Q: The target is a nuclear transport factor 2 family protein from Rhodococcus: MNPDVTTLIQGELDDMYDAFQHRDWERFNVHLDPSVTAWETHLPEMIDGQAELDALRASRPAPARLSDFGASALKVDSWGDTALARYLLIGIDAATAIERRSRVTEAFRWNGTRWVIVHRHSERLQPVPSA

The starting binder is a nanobody, numbered sequentially rather than by an antibody scheme: QVQLVESGGGLVQAGGSLRLSCVVSGSVSNINLTGWYRQAPGKQRELVAAIFGGGNKIYVDSVKGRFTISKDNAKKTVYLQMNSLKPEDTADYFCNLVFSGGRITDVWGQGTQVTVSS

Co-folded model of the target and the binder:
Amino acid sequence: MNPDVTTLIQGELDDMYDAFQHRDWERFNVHLDPSVTAWETHLPEMIDGQAELDALRASRPAPARLSDFGASALKVDSWGDTALARYLLIGIDAATAIERRSRVTEAFRWNGTRWVIVHRHSERLQPVPSA
Amino acid sequence: QVQLVESGGGLVQAGGSLRLSCVVSGSVSNINLTGWYRQAPGKQRELVAAIFGGGNKIYVDSVKGRFTISKDNAKKTVYLQMNSLKPEDTADYFCNLVFSGGRITDVWGQGTQVTVSS
């Protein structure tokens, strides 16, 4: 494993989730291949392409505000120009103070300059009970 | 339409310092990533340092602690301060800019040579 790949992908994810928090969708989209596909917990159909993602955003209310939002426990494996990232996406819902947790798996491709997401699978976890 | 011009390269003794500049010209908005890359003879181009649109900076391990990336938005200029230079840092240095204007587009400069002698 090249340790620089993990550093680069962590950087991409950090900026992507910061963009999400600022509702900066143009900056968010930089991290995605135009042909990106995604499975999201709350959507029964796969999102297919950046254009479909943009249309969904335009048709839906802005997402809830989350604090401390970001990728944690990142693990990356890479094979040439392909990488697989797995992590926990964790944030605290500003309205309810409940921690939200998702398991995220993302396939990345090196596009000649940077790693971009080609596929995302996100699974929302149930809130963790008190110890 | 968007052009990048690098400068500040040259010959320097090991242990020395150089500051590279990358001037952005043309009409650009929503700069999402600014990076410095290098390519030594016979090698692939590799990332050295980057600034993301949110301001976060990353460095590859081989330059961490020695190189600093920064930008001046008013001057549309990106800098790479290179300290404690080593012969292994000898390469052509290129800046890269990623921006959005309906589509994601990236632009490269023509490069500036850095040579570090023993």

A: All structures and binding outcomes here are computed predictions, with no experimental measurements behind them.

Q: Does G54→R, in the binder's CDR2 loop, compromise recognition of the target?

A: Yes, predicted recognition is severely compromised. In the starting design, G54 makes a backbone hydrogen bond to the target's D15, on a helix. With arginine there, the binder has no reliable placement on the target. A positive side chain might seem to suit an aspartate, but glycine allows a close approach and backbone shapes that other residues disfavor, and arginine may sacrifice either. The starting design remains the running best.

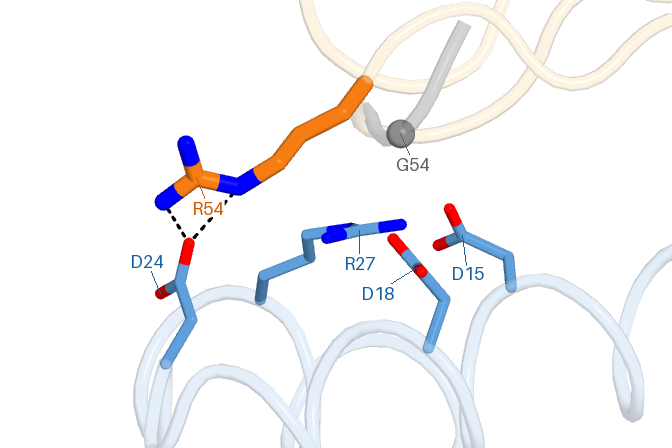
Close-up of G54→R, with the old residue in gray, the new side chain in orange, and target residues D15, D18, D24 and R27 in blue. In every panel, a dashed line is a polar contact in that particular model; the text goes by what most predictions agree on, which may be fewer bonds.

Q: Any binding penalty from G53→R, one position earlier in that loop?

A: Yes, a large predicted penalty against the running best. The binder's G53 only grazes the target's D15 and R27, and the arginine design yields no dependable complex. A long side chain may not fit there, and its charge could be unwelcome beside R27. The glycine stays.

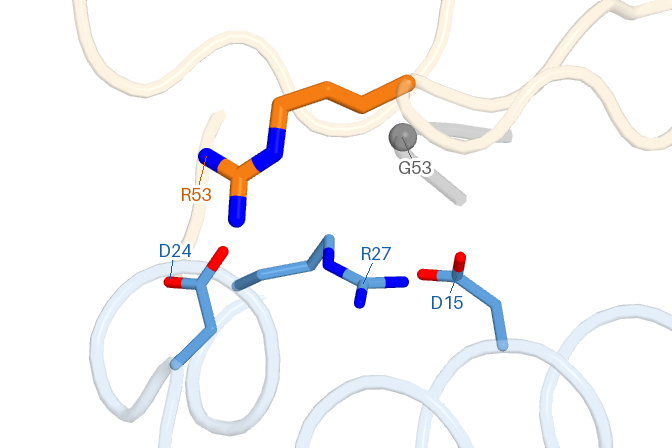
G53→R laid onto the earlier design's pose, with target residues D15, D24 and R27.

Q: Tell me plainly whether G53→S helps or harms binding.

A: It harms predicted binding, and badly. Serine is small, uncharged and in principle able to hydrogen-bond to the target's D15 or R27, which the glycine brushes. Yet the binder's position again becomes uncertain, so the substitution is dropped. Charge and great bulk cannot explain both results at this position, which suggests that the loop needs glycine's backbone freedom or has no room for even a short side chain.

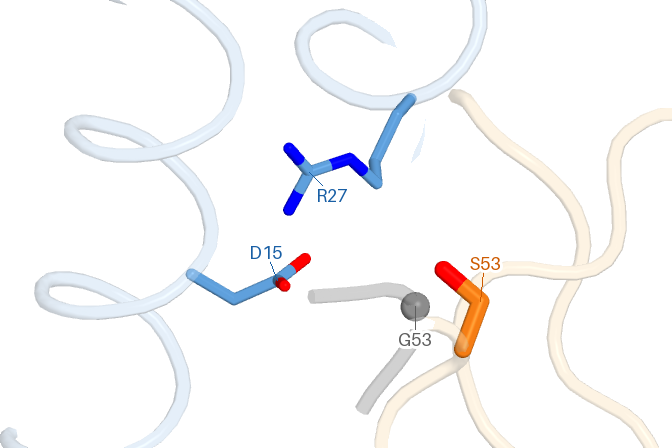
G53→S laid onto the earlier design's pose, with target residues D15 and R27.

Q: Would you expect G54→H to help this binder engage the target?

A: No, it should greatly hinder engagement. The glycine's backbone hydrogen bond to the target's D15 belongs to a well-defined complex, whereas the histidine design gives none from which contacts can be trusted. Its rigid ring may crowd the helix or reshape the loop. The starting design is still the running best.

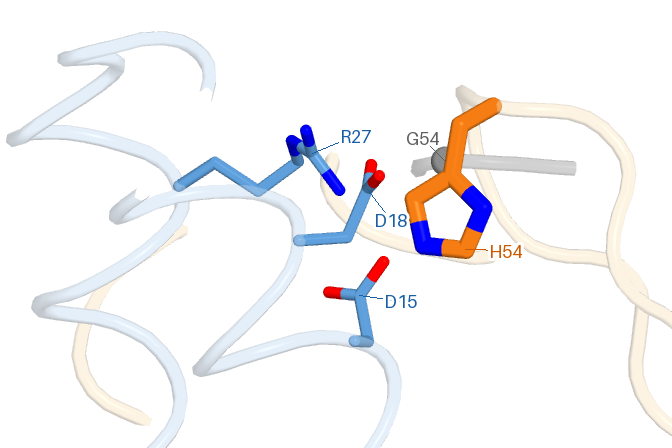
G54→H laid onto the earlier design's pose, with target residues D15, D18 and R27.

Q: Does S100→T, in the binder's CDR3, cost us anything in binding?

A: No, it brings a large predicted gain. Serine makes only glancing contact with the target's E26, while threonine hydrogen-bonds to that helical glutamate and rests against it. Elsewhere, the binder's D106 gains a salt bridge with the target's R114. Threonine keeps the hydroxyl and adds a methyl group, which may both orient the hydroxyl and supply extra contact surface. This design becomes the running best, and T100 is carried forward.

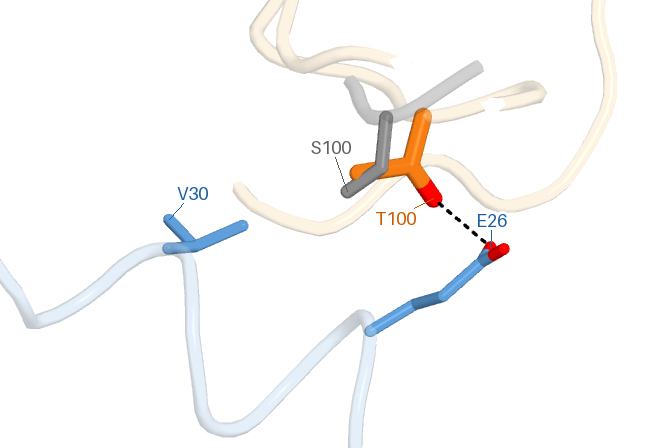
Close-up of S100→T with target residues E26 and V30.

Q: Does F52→H, in CDR2, compromise recognition of the target?

A: Yes, modelled recognition falls far below that of the running best. The binder's F52 lies against the target's G11, E12, D15 and H31, and with histidine no convincing bound arrangement emerges. Because G11 has no side chain, it probably leaves a shallow patch of helix that a flat, nonpolar ring covers well. Histidine is also aromatic, but it may be too small or too polar for the job. F52 is kept.

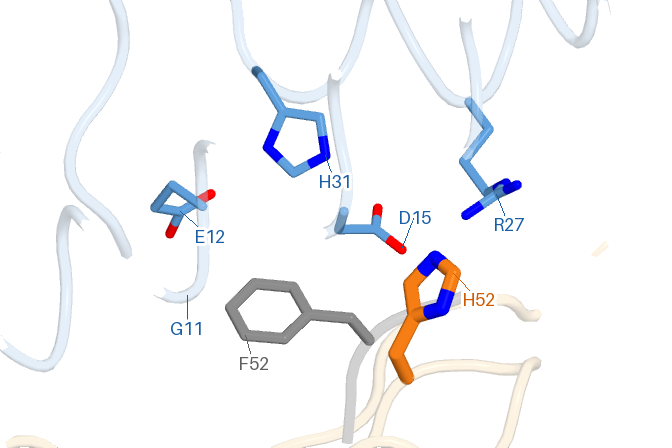
F52→H laid onto the earlier design's pose, with target residues G11, E12, D15, R27 and H31.

Q: Any binding penalty from F52→K?

A: Yes, a heavy one is predicted. Lysine could in principle pair with the target's E12 or D15, both touched by the phenylalanine, but the binder can no longer be placed with confidence. Together with the histidine result, this suggests that the patch favors a broad hydrophobic face despite its acidic residues. The running best is unchanged.

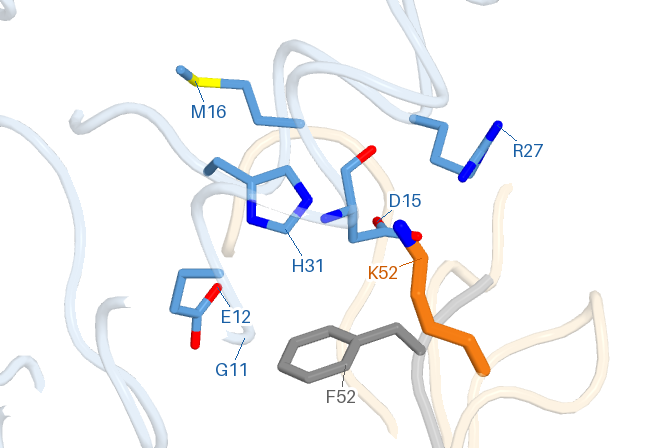
F52→K laid onto the earlier design's pose, with target residues G11, E12, D15, M16, R27 and H31.

Q: Tell me plainly whether G53→L helps or harms binding.

A: It harms computed binding by a wide margin and is set aside. Glycine's light contact with the target's D15 and R27 gives way to an uncertain complex. Charged, small polar and hydrophobic replacements all fare poorly here, which points to space or backbone shape as the likely constraint. A residue can matter a great deal while making almost no contact itself.

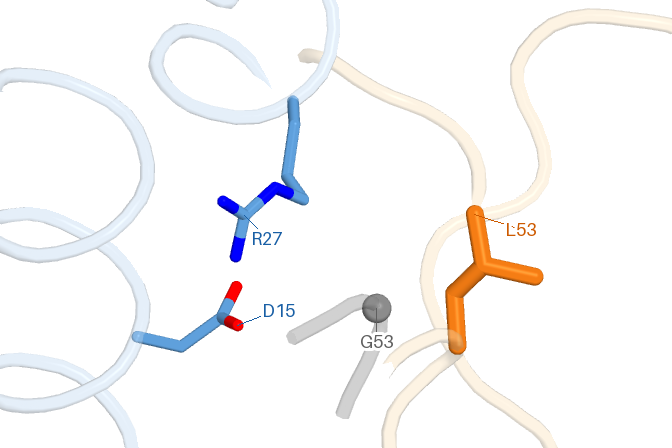
G53→L laid onto the earlier design's pose, with target residues D15 and R27.

Q: Would you expect G54→I to help the binder engage the target?

A: No, engagement should be much poorer than for the running best. Where glycine offers its backbone to the target's D15, isoleucine leaves the binding geometry unresolved. Isoleucine branches right next to the backbone and restricts its angles, and it would bring a greasy group near the target's D15 and D18. Either could explain the loss, and G54 stays.

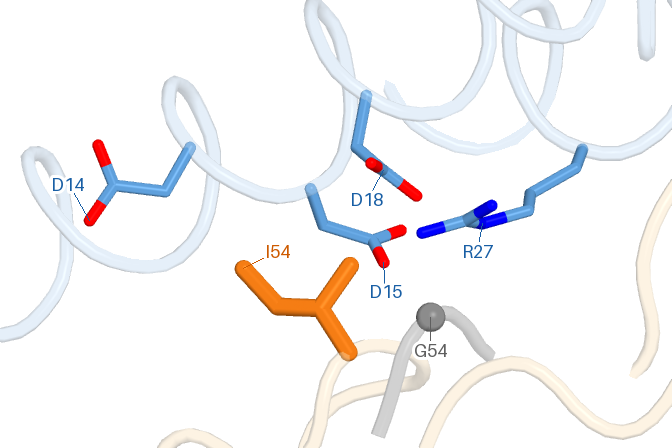
Close-up of G54→I with target residues D14, D15, D18 and R27.

Q: Does T100→I, in CDR3, cost us anything in binding?

A: Yes, a great deal of predicted binding is lost. Threonine both touches and hydrogen-bonds to the target's E26, while the isoleucine design finds no trustworthy fit. Isoleucine shares threonine's branching, but it is larger and has no hydroxyl. Branching alone therefore seems insufficient, and the glutamate probably needs a compact polar partner. The running best keeps T100.

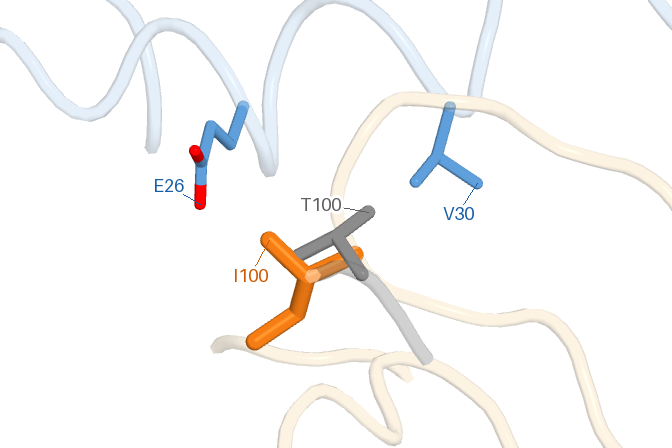
Close-up of T100→I with target residues E26 and V30.

Q: Does I58→V, in CDR2, compromise recognition of the target?

A: No, predicted recognition improves. Both side chains sit against the target's L8, a hydrophobic residue on a helix, and valine does so with one carbon fewer. Meanwhile, the salt bridge between the binder's D106 and the target's R114 disappears. These contacts do not explain the gain, though the shorter side chain may fit more comfortably. This design, carrying V58 and T100, becomes the running best.

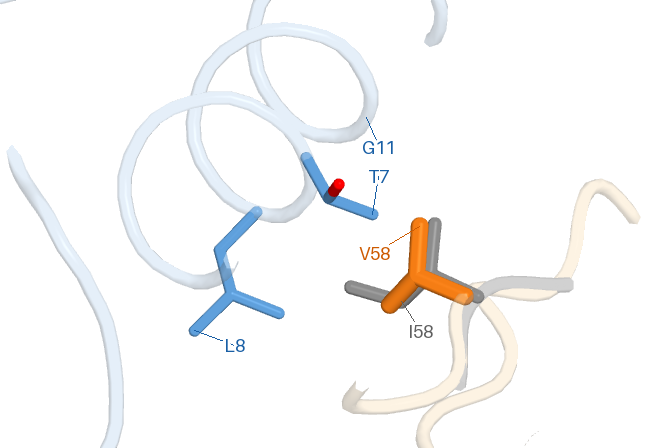
Close-up of I58→V with target residues T7, L8 and G11.

Q: Any binding penalty from N30→H, in CDR1?

A: None is predicted, and no bonus either. The binder's N30 hydrogen-bonds to the target's E26, whereas histidine gives up that bond and only skims the target's D24. The bond appears dispensable, perhaps because the binder's T100 also engages E26. With the two designs about level, the running best retains N30.

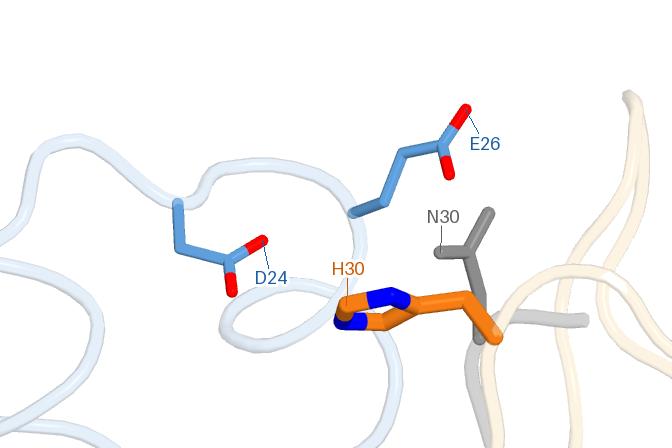
Close-up of N30→H with target residues D24 and E26.

Q: Tell me plainly whether N32→Y, also in CDR1, helps or harms binding.

A: Neither, really, according to the prediction. In the running best, N32 rests against the target's R27 and V30. Tyrosine keeps those contacts and reaches the target's E26, touching it and forming a hydrogen bond. However, the binder's T100 loses its own hydrogen bond to E26. It looks like an exchange of partners with little net benefit, and the substitution is not carried forward.

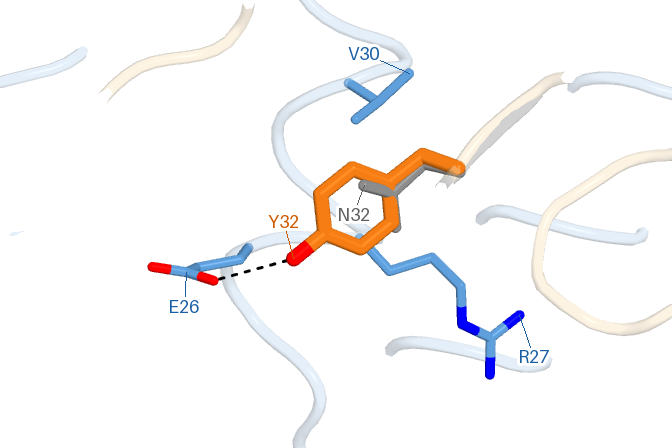
Close-up of N32→Y with target residues E26, R27 and V30.

Q: Would you expect G54→D to help the binder engage the target?

A: No, it is expected to hinder engagement severely. Glycine's backbone hydrogen bond holds this spot close to the target's D15, and the aspartate design has no credible docked arrangement. Repulsion from the target's D15 and D18 could contribute. But positive and neutral replacements also fare badly, so losing glycine's small size or flexibility is the likelier common cause. The running best stands.

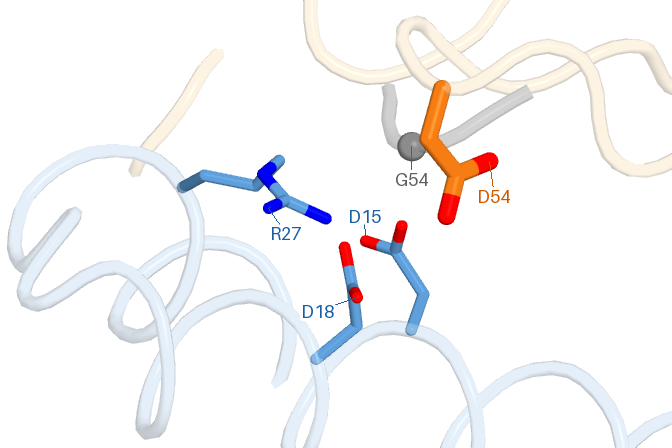
G54→D laid onto the earlier design's pose, with target residues D15, D18 and R27.

Q: Does G54→S cost us anything in binding?

A: Yes, predicted binding drops, though less than with the larger replacements here. Serine keeps the backbone hydrogen bond to the target's D15, adds a side-chain bond to it and leans on the target's D18. The binder's G53 also gains a backbone hydrogen bond to D15, and the salt bridge from the binder's D106 to the target's R114 returns. These added contacts do not account for a worse outcome. Loop strain or the cost of burying polar groups may outweigh them. The running best keeps G54.

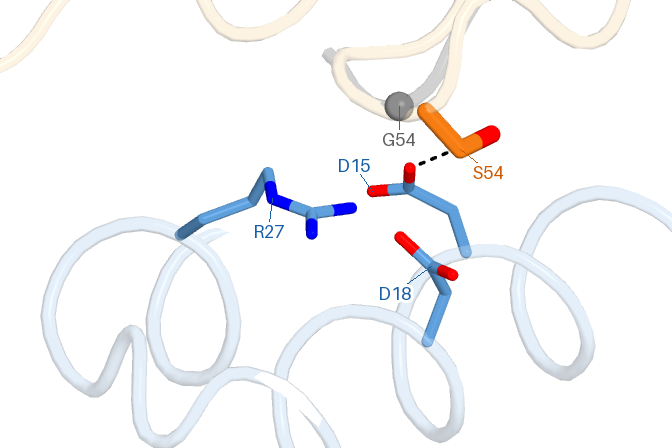
Close-up of G54→S with target residues D15, D18 and R27.

Q: Which design is best overall?

A: The one combining S100→T and I58→V. Its predicted binding is far better than that of the starting design, and its interface is modelled with confidence. Its sequence is: QVQLVESGGGLVQAGGSLRLSCVVSGSVSNINLTGWYRQAPGKQRELVAAIFGGGNKVYVDSVKGRFTISKDNAKKTVYLQMNSLKPEDTADYFCNLVFTGGRITDVWGQGTQVTVSS

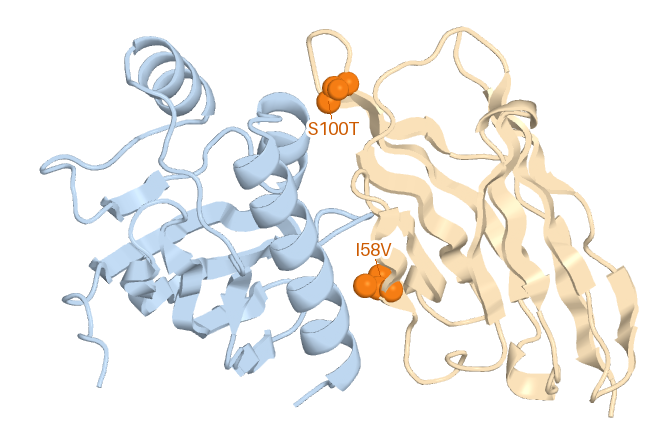
The whole final complex, with the target in pale blue, the binder in pale orange, and the side chains from I58→V and S100→T as orange spheres.

Q: What does this target want from a binder?

A: The predictions favor a CDR2 that fits closely against the target's helical surface. That means phenylalanine at binder position 52, covering the target's G11, E12, D15 and H31, followed by glycines at 53 and 54, with the backbone of 54 bonding to D15. At binder position 58, valine is preferred to isoleucine against the target's L8. In CDR3, position 100 does best with threonine, a compact hydrogen-bond donor for the target's E26. The binder's CDR1 positions 30 and 32 tolerate histidine and tyrosine respectively, without benefit.

Other modelled contacts complete the interface, though no substitution tests them. The binder's V98 and I104 meet the target's V30, and its L33 meets the target's R114. From the framework, L47 touches the target's L8, V60 and D61 reach the target's D4, and Y37 and W108 lie against the target's loop at T113.

The predictions argue against adding side chains at binder positions 53 and 54, making 52 polar or charged, or trading the hydroxyl at 100 for hydrophobic bulk. They also give no reason to choose a substitution merely because an opposite charge lies nearby or extra hydrogen bonds appear. They favor small refinements that leave the phenylalanine and its neighboring glycines intact.